Scientist: The target is a lipoyl-binding domain-containing protein from Alphaproteobacteria: MTPIVVPEGLWEDGEDAVLSSWLYGEGDAVAEGSVVAEVMVGKTSYEMTAPAAGSLRIAVSEEAEVAGGTVIGHIA

The starting nanobody, numbered sequentially along its chain, is: DVQLVESGGGLVQPGGSLRLSCAASESTLRLYAMAWYRQGPGEQRELVAVILIGGYTEYADSVKGRFTISRDNAKNMVYLLMSNLRPEDTAVYYCNREGGNPWGQGTQVTVSS

Folding the sequences together gives this model.
């Protein structure tokens, strides 16, 4: 299983960041580099991409707070 | 501020059982996959078990069939039931979200004949 990790340094520490949407569902096949989720900080949206091809396993629900280093899902 | 407090560790004989508990300070635990980790003497912290928000579980090969992770979202609790314990299970056990910070103090499990 390959973790999907929110990159460090995309926004300043201490800002509230929320996983705003999943673009794929639990168990969906995704390709390496596909945008699988969006994270919102204020009015800015950041795209989260799949690090490998495989099946998506969701670890963080929409509306949950996230930070750099948070594992939001896995590619199985 | 999420606070994680591990408890339930202790000294047990090989073959024994323990149930570890993890209390979270916030009621939103249900939004996250939770995991148990352990760190033995001189070792790096390793993943032991994970439970996803839908209840799916996975285990490290070394503990499959002996350990069971569970959660009670209404009580903001995560548990690790450990059975048939071996000396190599000796470690400090921690719970956390995957990739989460900060870490709690952990709870010591010692398996000694």
């Amino acid at each position: 299983m390959t973790p999907i990790v929110v990159p460090e340094g995309l926004w300043e520490d201490g800002e509230d960041a929320v996983l705003s949407s999943w673009l794929y569902g639990e168990g969906d096949a995704v390709a390496e580099g596909s945008v699988v989720a969006e994270v919102m900080v204020g009015k800015t949206s950041y795209e989260m991409t799949a690090p490998a091809a495989g099946s998506l396993r969701i670890a963080v629900s929409e509306e949950a707070e996230v930070a750099g280093g948070t594992v939001i899902g896995h590619i199985a | 501020d999420v606070q994680l407090v591990e408890s339930g560790g202790g000294l047990v004989q090989p073959g024994g059982s323990l149930r570890l508990s993890c209390a979270a300070s916030e009621s939103t635990l249900r939004l996250y996959a939770m995991a148990w980790y352990r760190q033995g003497p001189g070792e790096q912290r390793e993943l032991v078990a994970v439970i996803l928000i839908g209840g799916y579980t996975e285990y490290a090969d070394s503990v499959k069939g002996r350990f069971t992770i569970s959660r009670d979202n209404a009580k903001n609790m995560v548990y690790l039931l450990m059975s048939n314990l071996r000396p190599e299970d000796t470690a400090v056990y921690y719970c956390n979200r995957e990739g989460g910070n900060p870490w709690g103090q952990g709870t010591q499990v010692t398996v000694s004949s």

Colleague: Every structure and every effect on binding here comes from computation, not experiment.

Scientist: The first variant has L31→N in CDR1 and G54→A in CDR2. L31 packs against target S61 and A64 and shares a backbone hydrogen bond with S61; G54 has no steady contact. Does it bind less well than the starting design?

Colleague: No, it is predicted to bind better and becomes the running best. N31 keeps S61 but loses A64, A54 meets target E26, and binder L52 gains target H74. The added packing may help, though neither substitution can be credited alone.

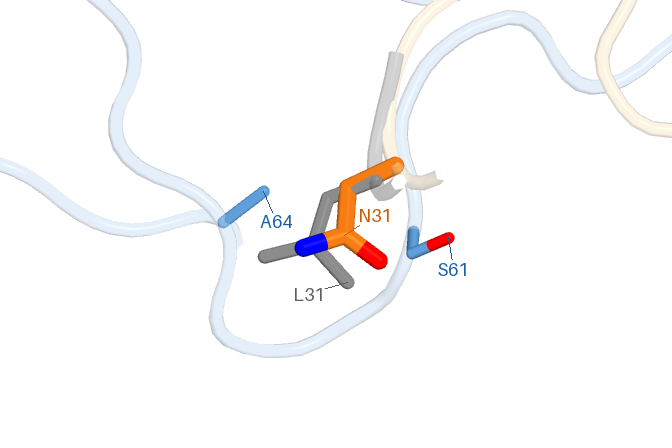
L31→N beside target S61 and A64, with the old side chain gray, the new one orange and target residues blue. Here and below, any dashes link polar atoms that lie close in one sampled model; the discussion ignores those that don't recur across predictions.

Scientist: Binder I53 lies against target I58, A59, V60 and S61. What is the prediction for I53→L?

Colleague: Complex formation is predicted to be favoured, so L53 is carried forward. It keeps that packing and adds a backbone hydrogen bond with I58. Leucine branches farther from the backbone, which may let the two chains settle together.

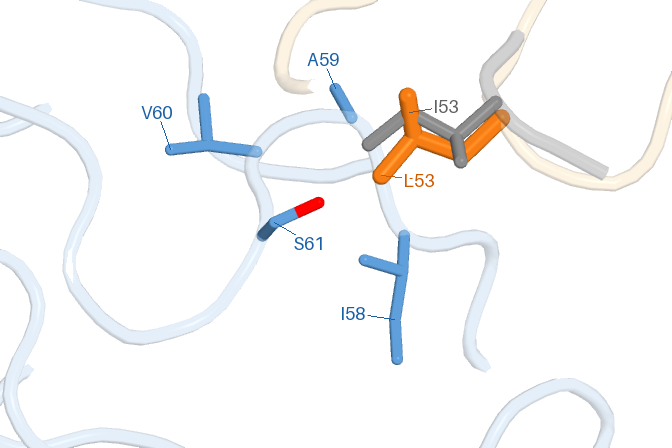
I53→L beside target I58, A59, V60 and S61.

Scientist: In CDR1, Y32 covers target V60 and A64 and hydrogen-bonds to the backbone of E65. True or false: Y32→S changes binding very little.

Colleague: False; predicted binding deteriorates. Serine only grazes target A59 and V60, and binder L53 loses target I58. Serine is probably too short to replace either the ring or its distant hydroxyl.

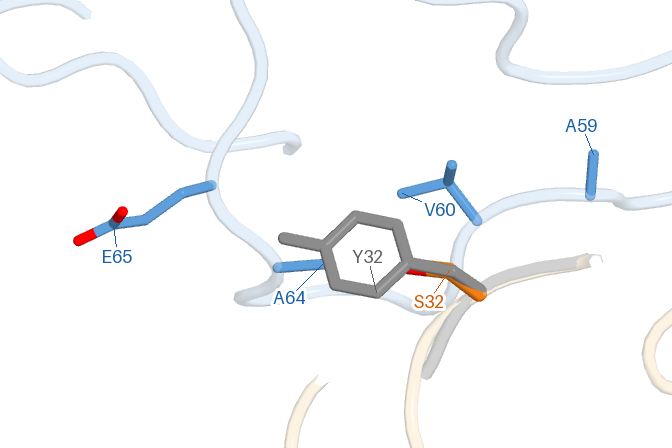
Y32→S beside target A59, V60, A64 and E65.

Scientist: Next are A33→M and L53→F. Binder A33 packs against target A59 and bonds to it backbone to backbone, as L53 does with target I58. Does this variant bind less well than the running best?

Colleague: Yes, far less well in the prediction. No reliable pose emerges, so crowding by the larger side chains is only a guess.

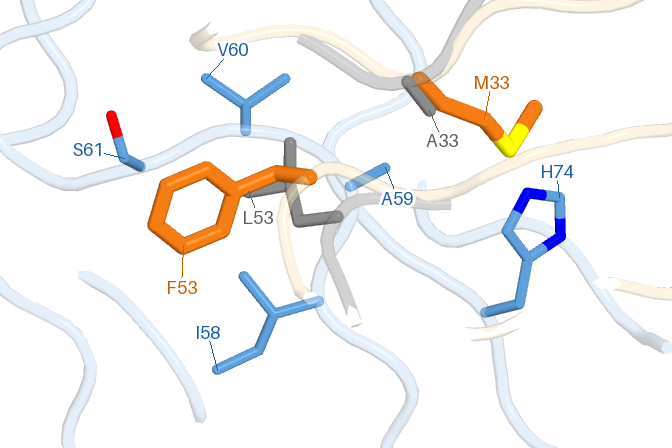
A33→M and L53→F with target I58 through S61 and H74.

Scientist: Predict the outcome of A33→Y alone, at that same contact with target A59.

Colleague: Complex formation is predicted to be strongly disfavoured, and the binder cannot be placed with confidence. Where the backbones run this close, there may be room for a methyl group but not a ring.

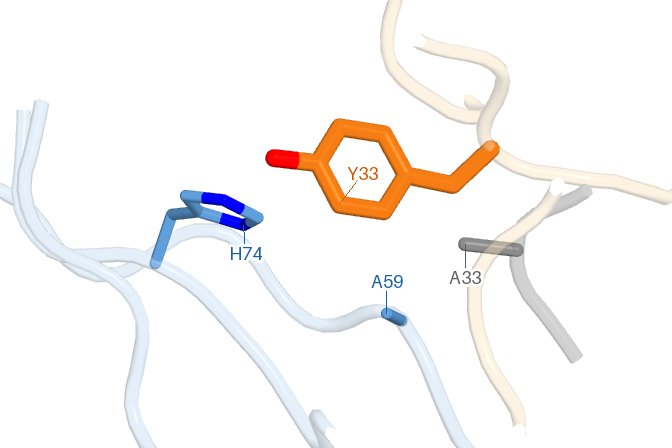
A33→Y with target A59 and H74.

Scientist: Now L53→I, at the bond to target I58, comes with E98→M in CDR3. E98 has packing and a backbone bond with target V71, and hydrogen-bonds to H74. True or false: binding changes very little.

Colleague: False; computed binding deteriorates sharply, leaving no trustworthy pose. Isoleucine is already the less favoured residue at 53, and methionine lacks glutamate's carboxylate, so both may contribute.

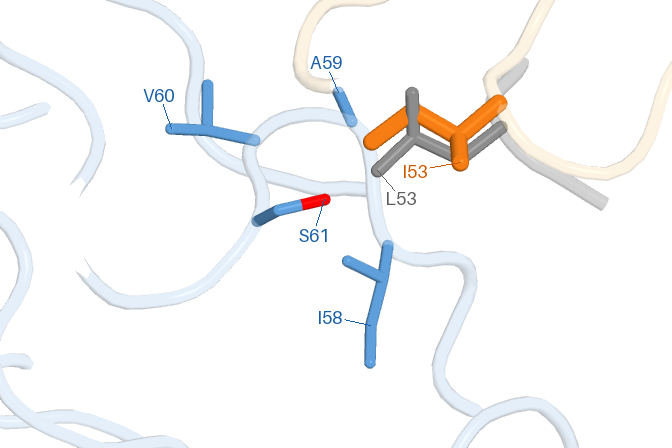
L53→I with target I58, A59, V60 and S61.

Scientist: E98→L alone replaces that partner of target V71 and H74. Does it bind less well than the running best?

Colleague: Yes, it is predicted to bind far less well, and its placement is uncertain. Leucine's side chain cannot hydrogen-bond, which suggests that the polar link to H74 matters.

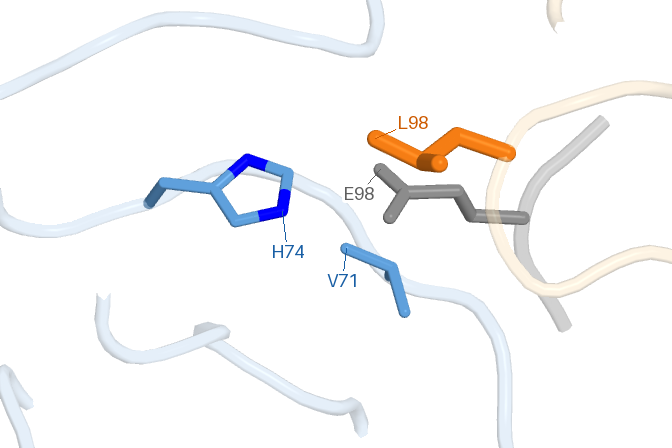
E98→L with target V71 and H74.

Scientist: What about Y32→V with G99→Q? Y32 contacts target V60, A64 and E65, while G99 in CDR3 only brushes target G69, T70 and V71.

Colleague: Complex formation is predicted to be strongly disfavoured, with no dependable structure to inspect. Losing the tyrosine ring is a plausible cause, but this pair cannot separate the two effects.

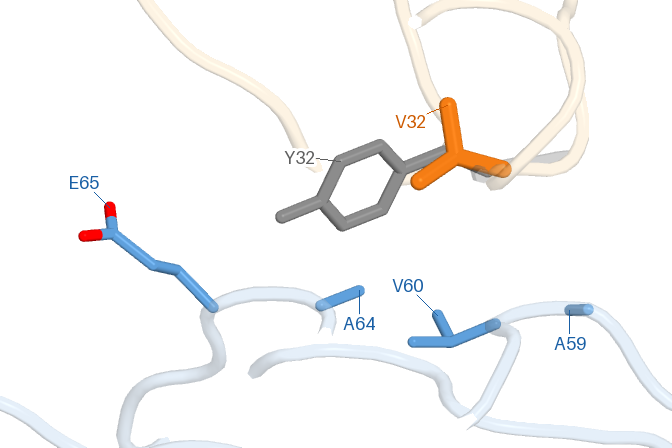
Y32→V with target A59, V60, A64 and E65.

Scientist: Take A33→N with Y56→H. A33 sits against target A59, and Y56 in CDR2 rests on target E26 and R57. True or false: binding hardly changes.

Colleague: False; modelled binding deteriorates. N33 keeps A59 and bonds to the backbone of target I58, while H56 has no steady contact. The pose shifts: binder E58 and E98 gain salt bridges to R57, but Y32 loses target A64 and L52 loses R57. The new polar contacts apparently do not repay the lost packing.

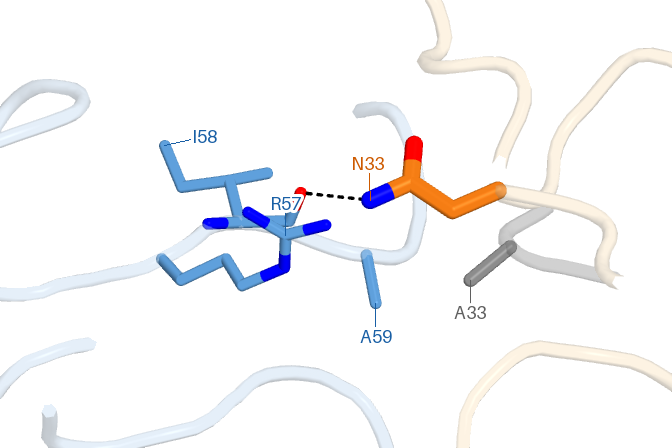
A33→N beside target R57, I58 and A59.

Scientist: In CDR1, R30 barely reaches target S61, and Y32 lies over target V60 and A64. Does R30→Q with Y32→Q bind less well than the running best?

Colleague: Yes, far less well, by prediction. Q30 makes no steady contact, Q32 only skims target A59, and binder L53 loses its backbone bond. The missing ring seems the likelier cause, though neither substitution is isolated.

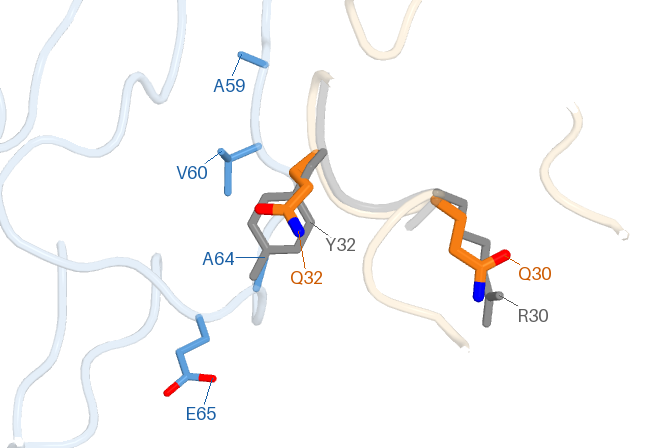
R30→Q and Y32→Q with target A59, V60, A64 and E65.

Scientist: Predict the outcome of L52→Y with Y56→N in CDR2. L52 touches target M1, R57 and H74, and Y56 touches target E26 and R57.

Colleague: Complex formation is predicted to be disfavoured. Y52 trades M1 for target I58 and A59 and hydrogen-bonds to H74, N56 bonds to E26, and binder E58 gains a salt bridge to R57. However, binder L53 loses its bond and packing with I58, which may outweigh those gains.

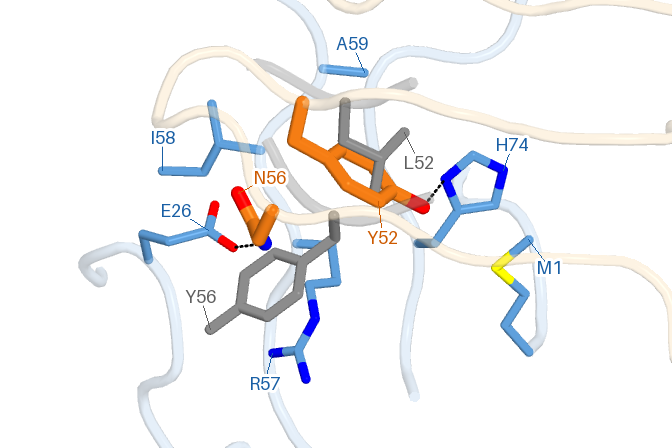
L52→Y and Y56→N with target M1, E26, R57, I58, A59 and H74.

Scientist: Next come T28→I and R30→K in CDR1, with N101→T in CDR3. R30 grazes target S61, and the others have no steady contact. True or false: binding changes very little.

Colleague: False; predicted binding improves, and all three join the running best. They touch the target no more than before, although binder N31 gains target A64 and Y56 gains target M1. The effect may be indirect; their own contacts do not explain it.

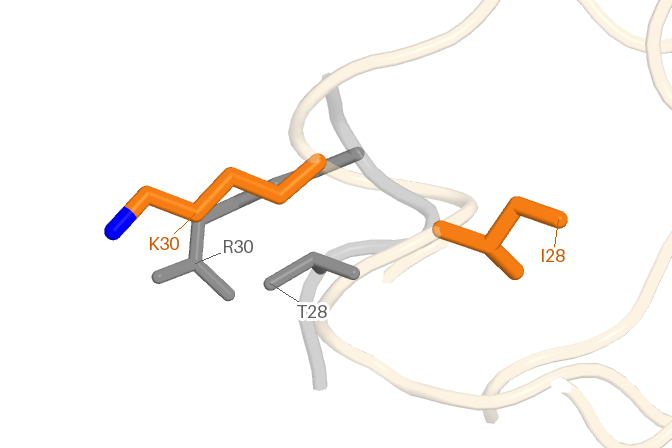
T28→I and R30→K, with no target residue near enough to draw.

Scientist: Binder V50 scarcely reaches target M1, while Y32 still holds target V60, A64 and E65. Does Y32→N with V50→F bind less well than the running best?

Colleague: Yes, predicted binding is far weaker. F50 packs against target M1 and H74, and binder R97 bonds to the E65 backbone, but N32 makes little contact and L53 loses target I58. The resemblance to Y32→S suggests that the missing ring contributes.

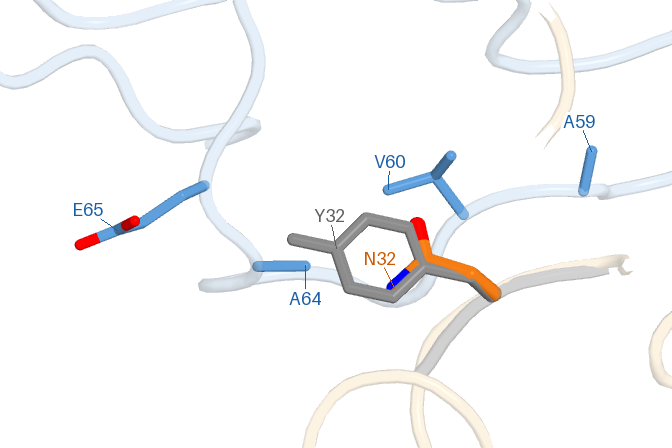
Y32→N beside target A59, V60, A64 and E65.

Scientist: Binder N31 has a backbone bond with target S61 and leans on A64. What does N31→R do to complex formation?

Colleague: It is predicted to be disfavoured. Arginine keeps both contacts, but binder L53 loses its packing against target I58, and E98 its backbone bond with target V71. The long, charged side chain may disturb how the binder sits.

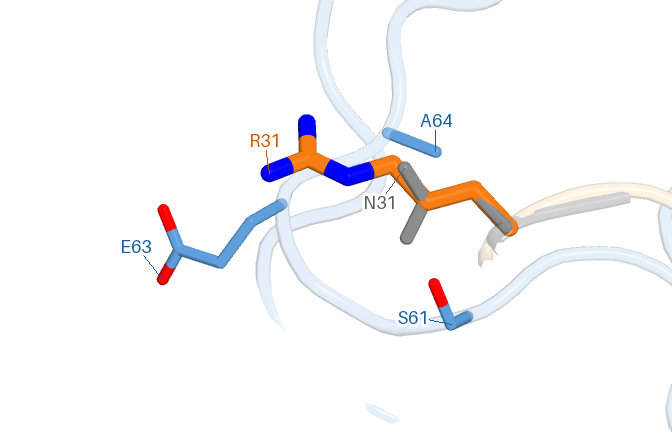
N31→R beside target S61, E63 and A64.

Scientist: Binder G99 now just brushes target G69 and T70. True or false: G99→Q alone makes little difference.

Colleague: False; computed binding deteriorates. Glutamine only grazes target G69 and V71, and neighbouring binder E98 loses its backbone bond with V71. Glycine's flexibility may let the loop make that bond.

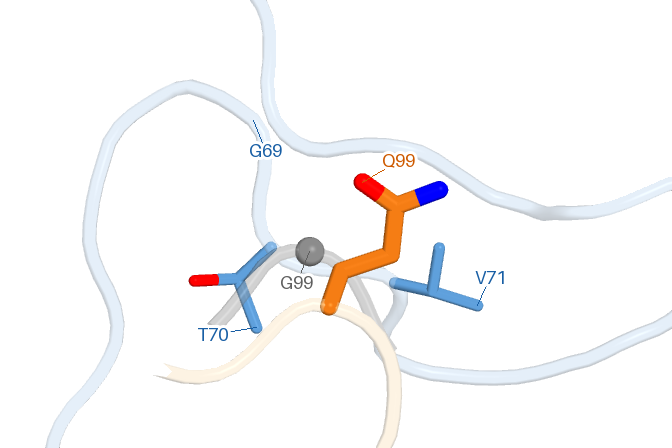
G99→Q beside target G69, T70 and V71.

Scientist: Y32→T changes the residue contacting target V60, A64 and E65. Does it bind less well than the running best?

Colleague: Yes, it is expected to bind far less well. Threonine hardly reaches target A59 and V60. Binder R97 picks up the E65 backbone, but N31 loses target A64 and L53 loses target I58. A hydroxyl on a short side chain again seems a poor stand-in for tyrosine.

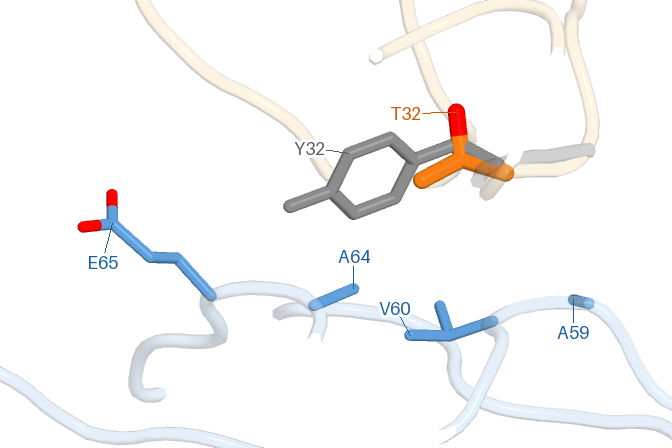
Y32→T beside target A59, V60, A64 and E65.

Scientist: Predict the outcome of L53→F alone, where leucine spans target I58 through S61 and bonds to the I58 backbone.

Colleague: Complex formation is predicted to be disfavoured. Phenylalanine still covers I58, A59 and V60, but loses S61 and the backbone bond. Isoleucine also lacks that bond, so shape seems to matter beyond hydrophobicity.

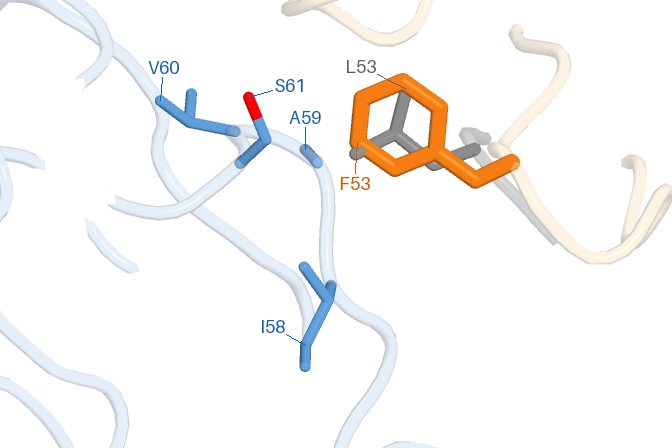
L53→F beside target I58, A59, V60 and S61.

Scientist: Which design is best overall?

Colleague: The one carrying T28→I, R30→K, L31→N, I53→L, G54→A and N101→T. It is predicted to bind far better than the start, with moderate confidence in the modelled interface. Its sequence is: DVQLVESGGGLVQPGGSLRLSCAASESILKNYAMAWYRQGPGEQRELVAVILLAGYTEYADSVKGRFTISRDNAKNMVYLLMSNLRPEDTAVYYCNREGGTPWGQGTQVTVSS

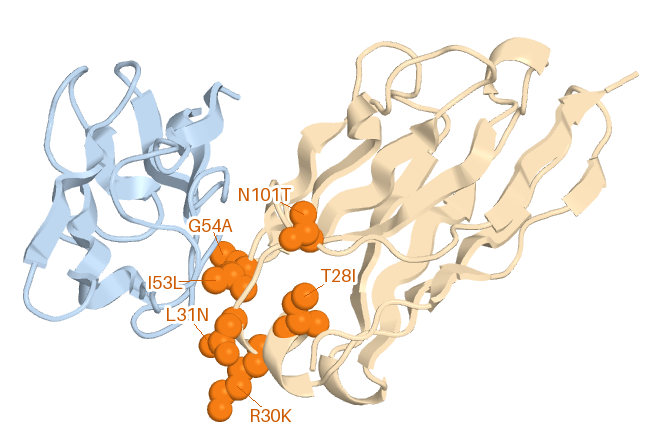
The final complex, with the target pale blue, the binder pale orange and side chains that differ from the start as orange spheres.

Scientist: What does this target want from a binder?

Colleague: The predictions favour backbone hydrogen bonds from binder N31, A33, L53 and E98 to target S61, A59, I58 and V71, respectively. They favour tyrosine at 32 over target V60 and A64, a small alanine at 33, leucine at 53, and glutamate at 98 facing target H74, followed by a flexible glycine. Binder L52, A54, Y56 and E58 add packing around target M1, E26, R57 and H74, though their separate contributions are untested.

They disfavour smaller, nonaromatic residues at 32, bulk at 33, isoleucine or phenylalanine at 53, a hydrophobic residue at 98, arginine at 31 and glutamine at 99. Extra side-chain contacts do not appear to compensate when the backbone pairing is disrupted.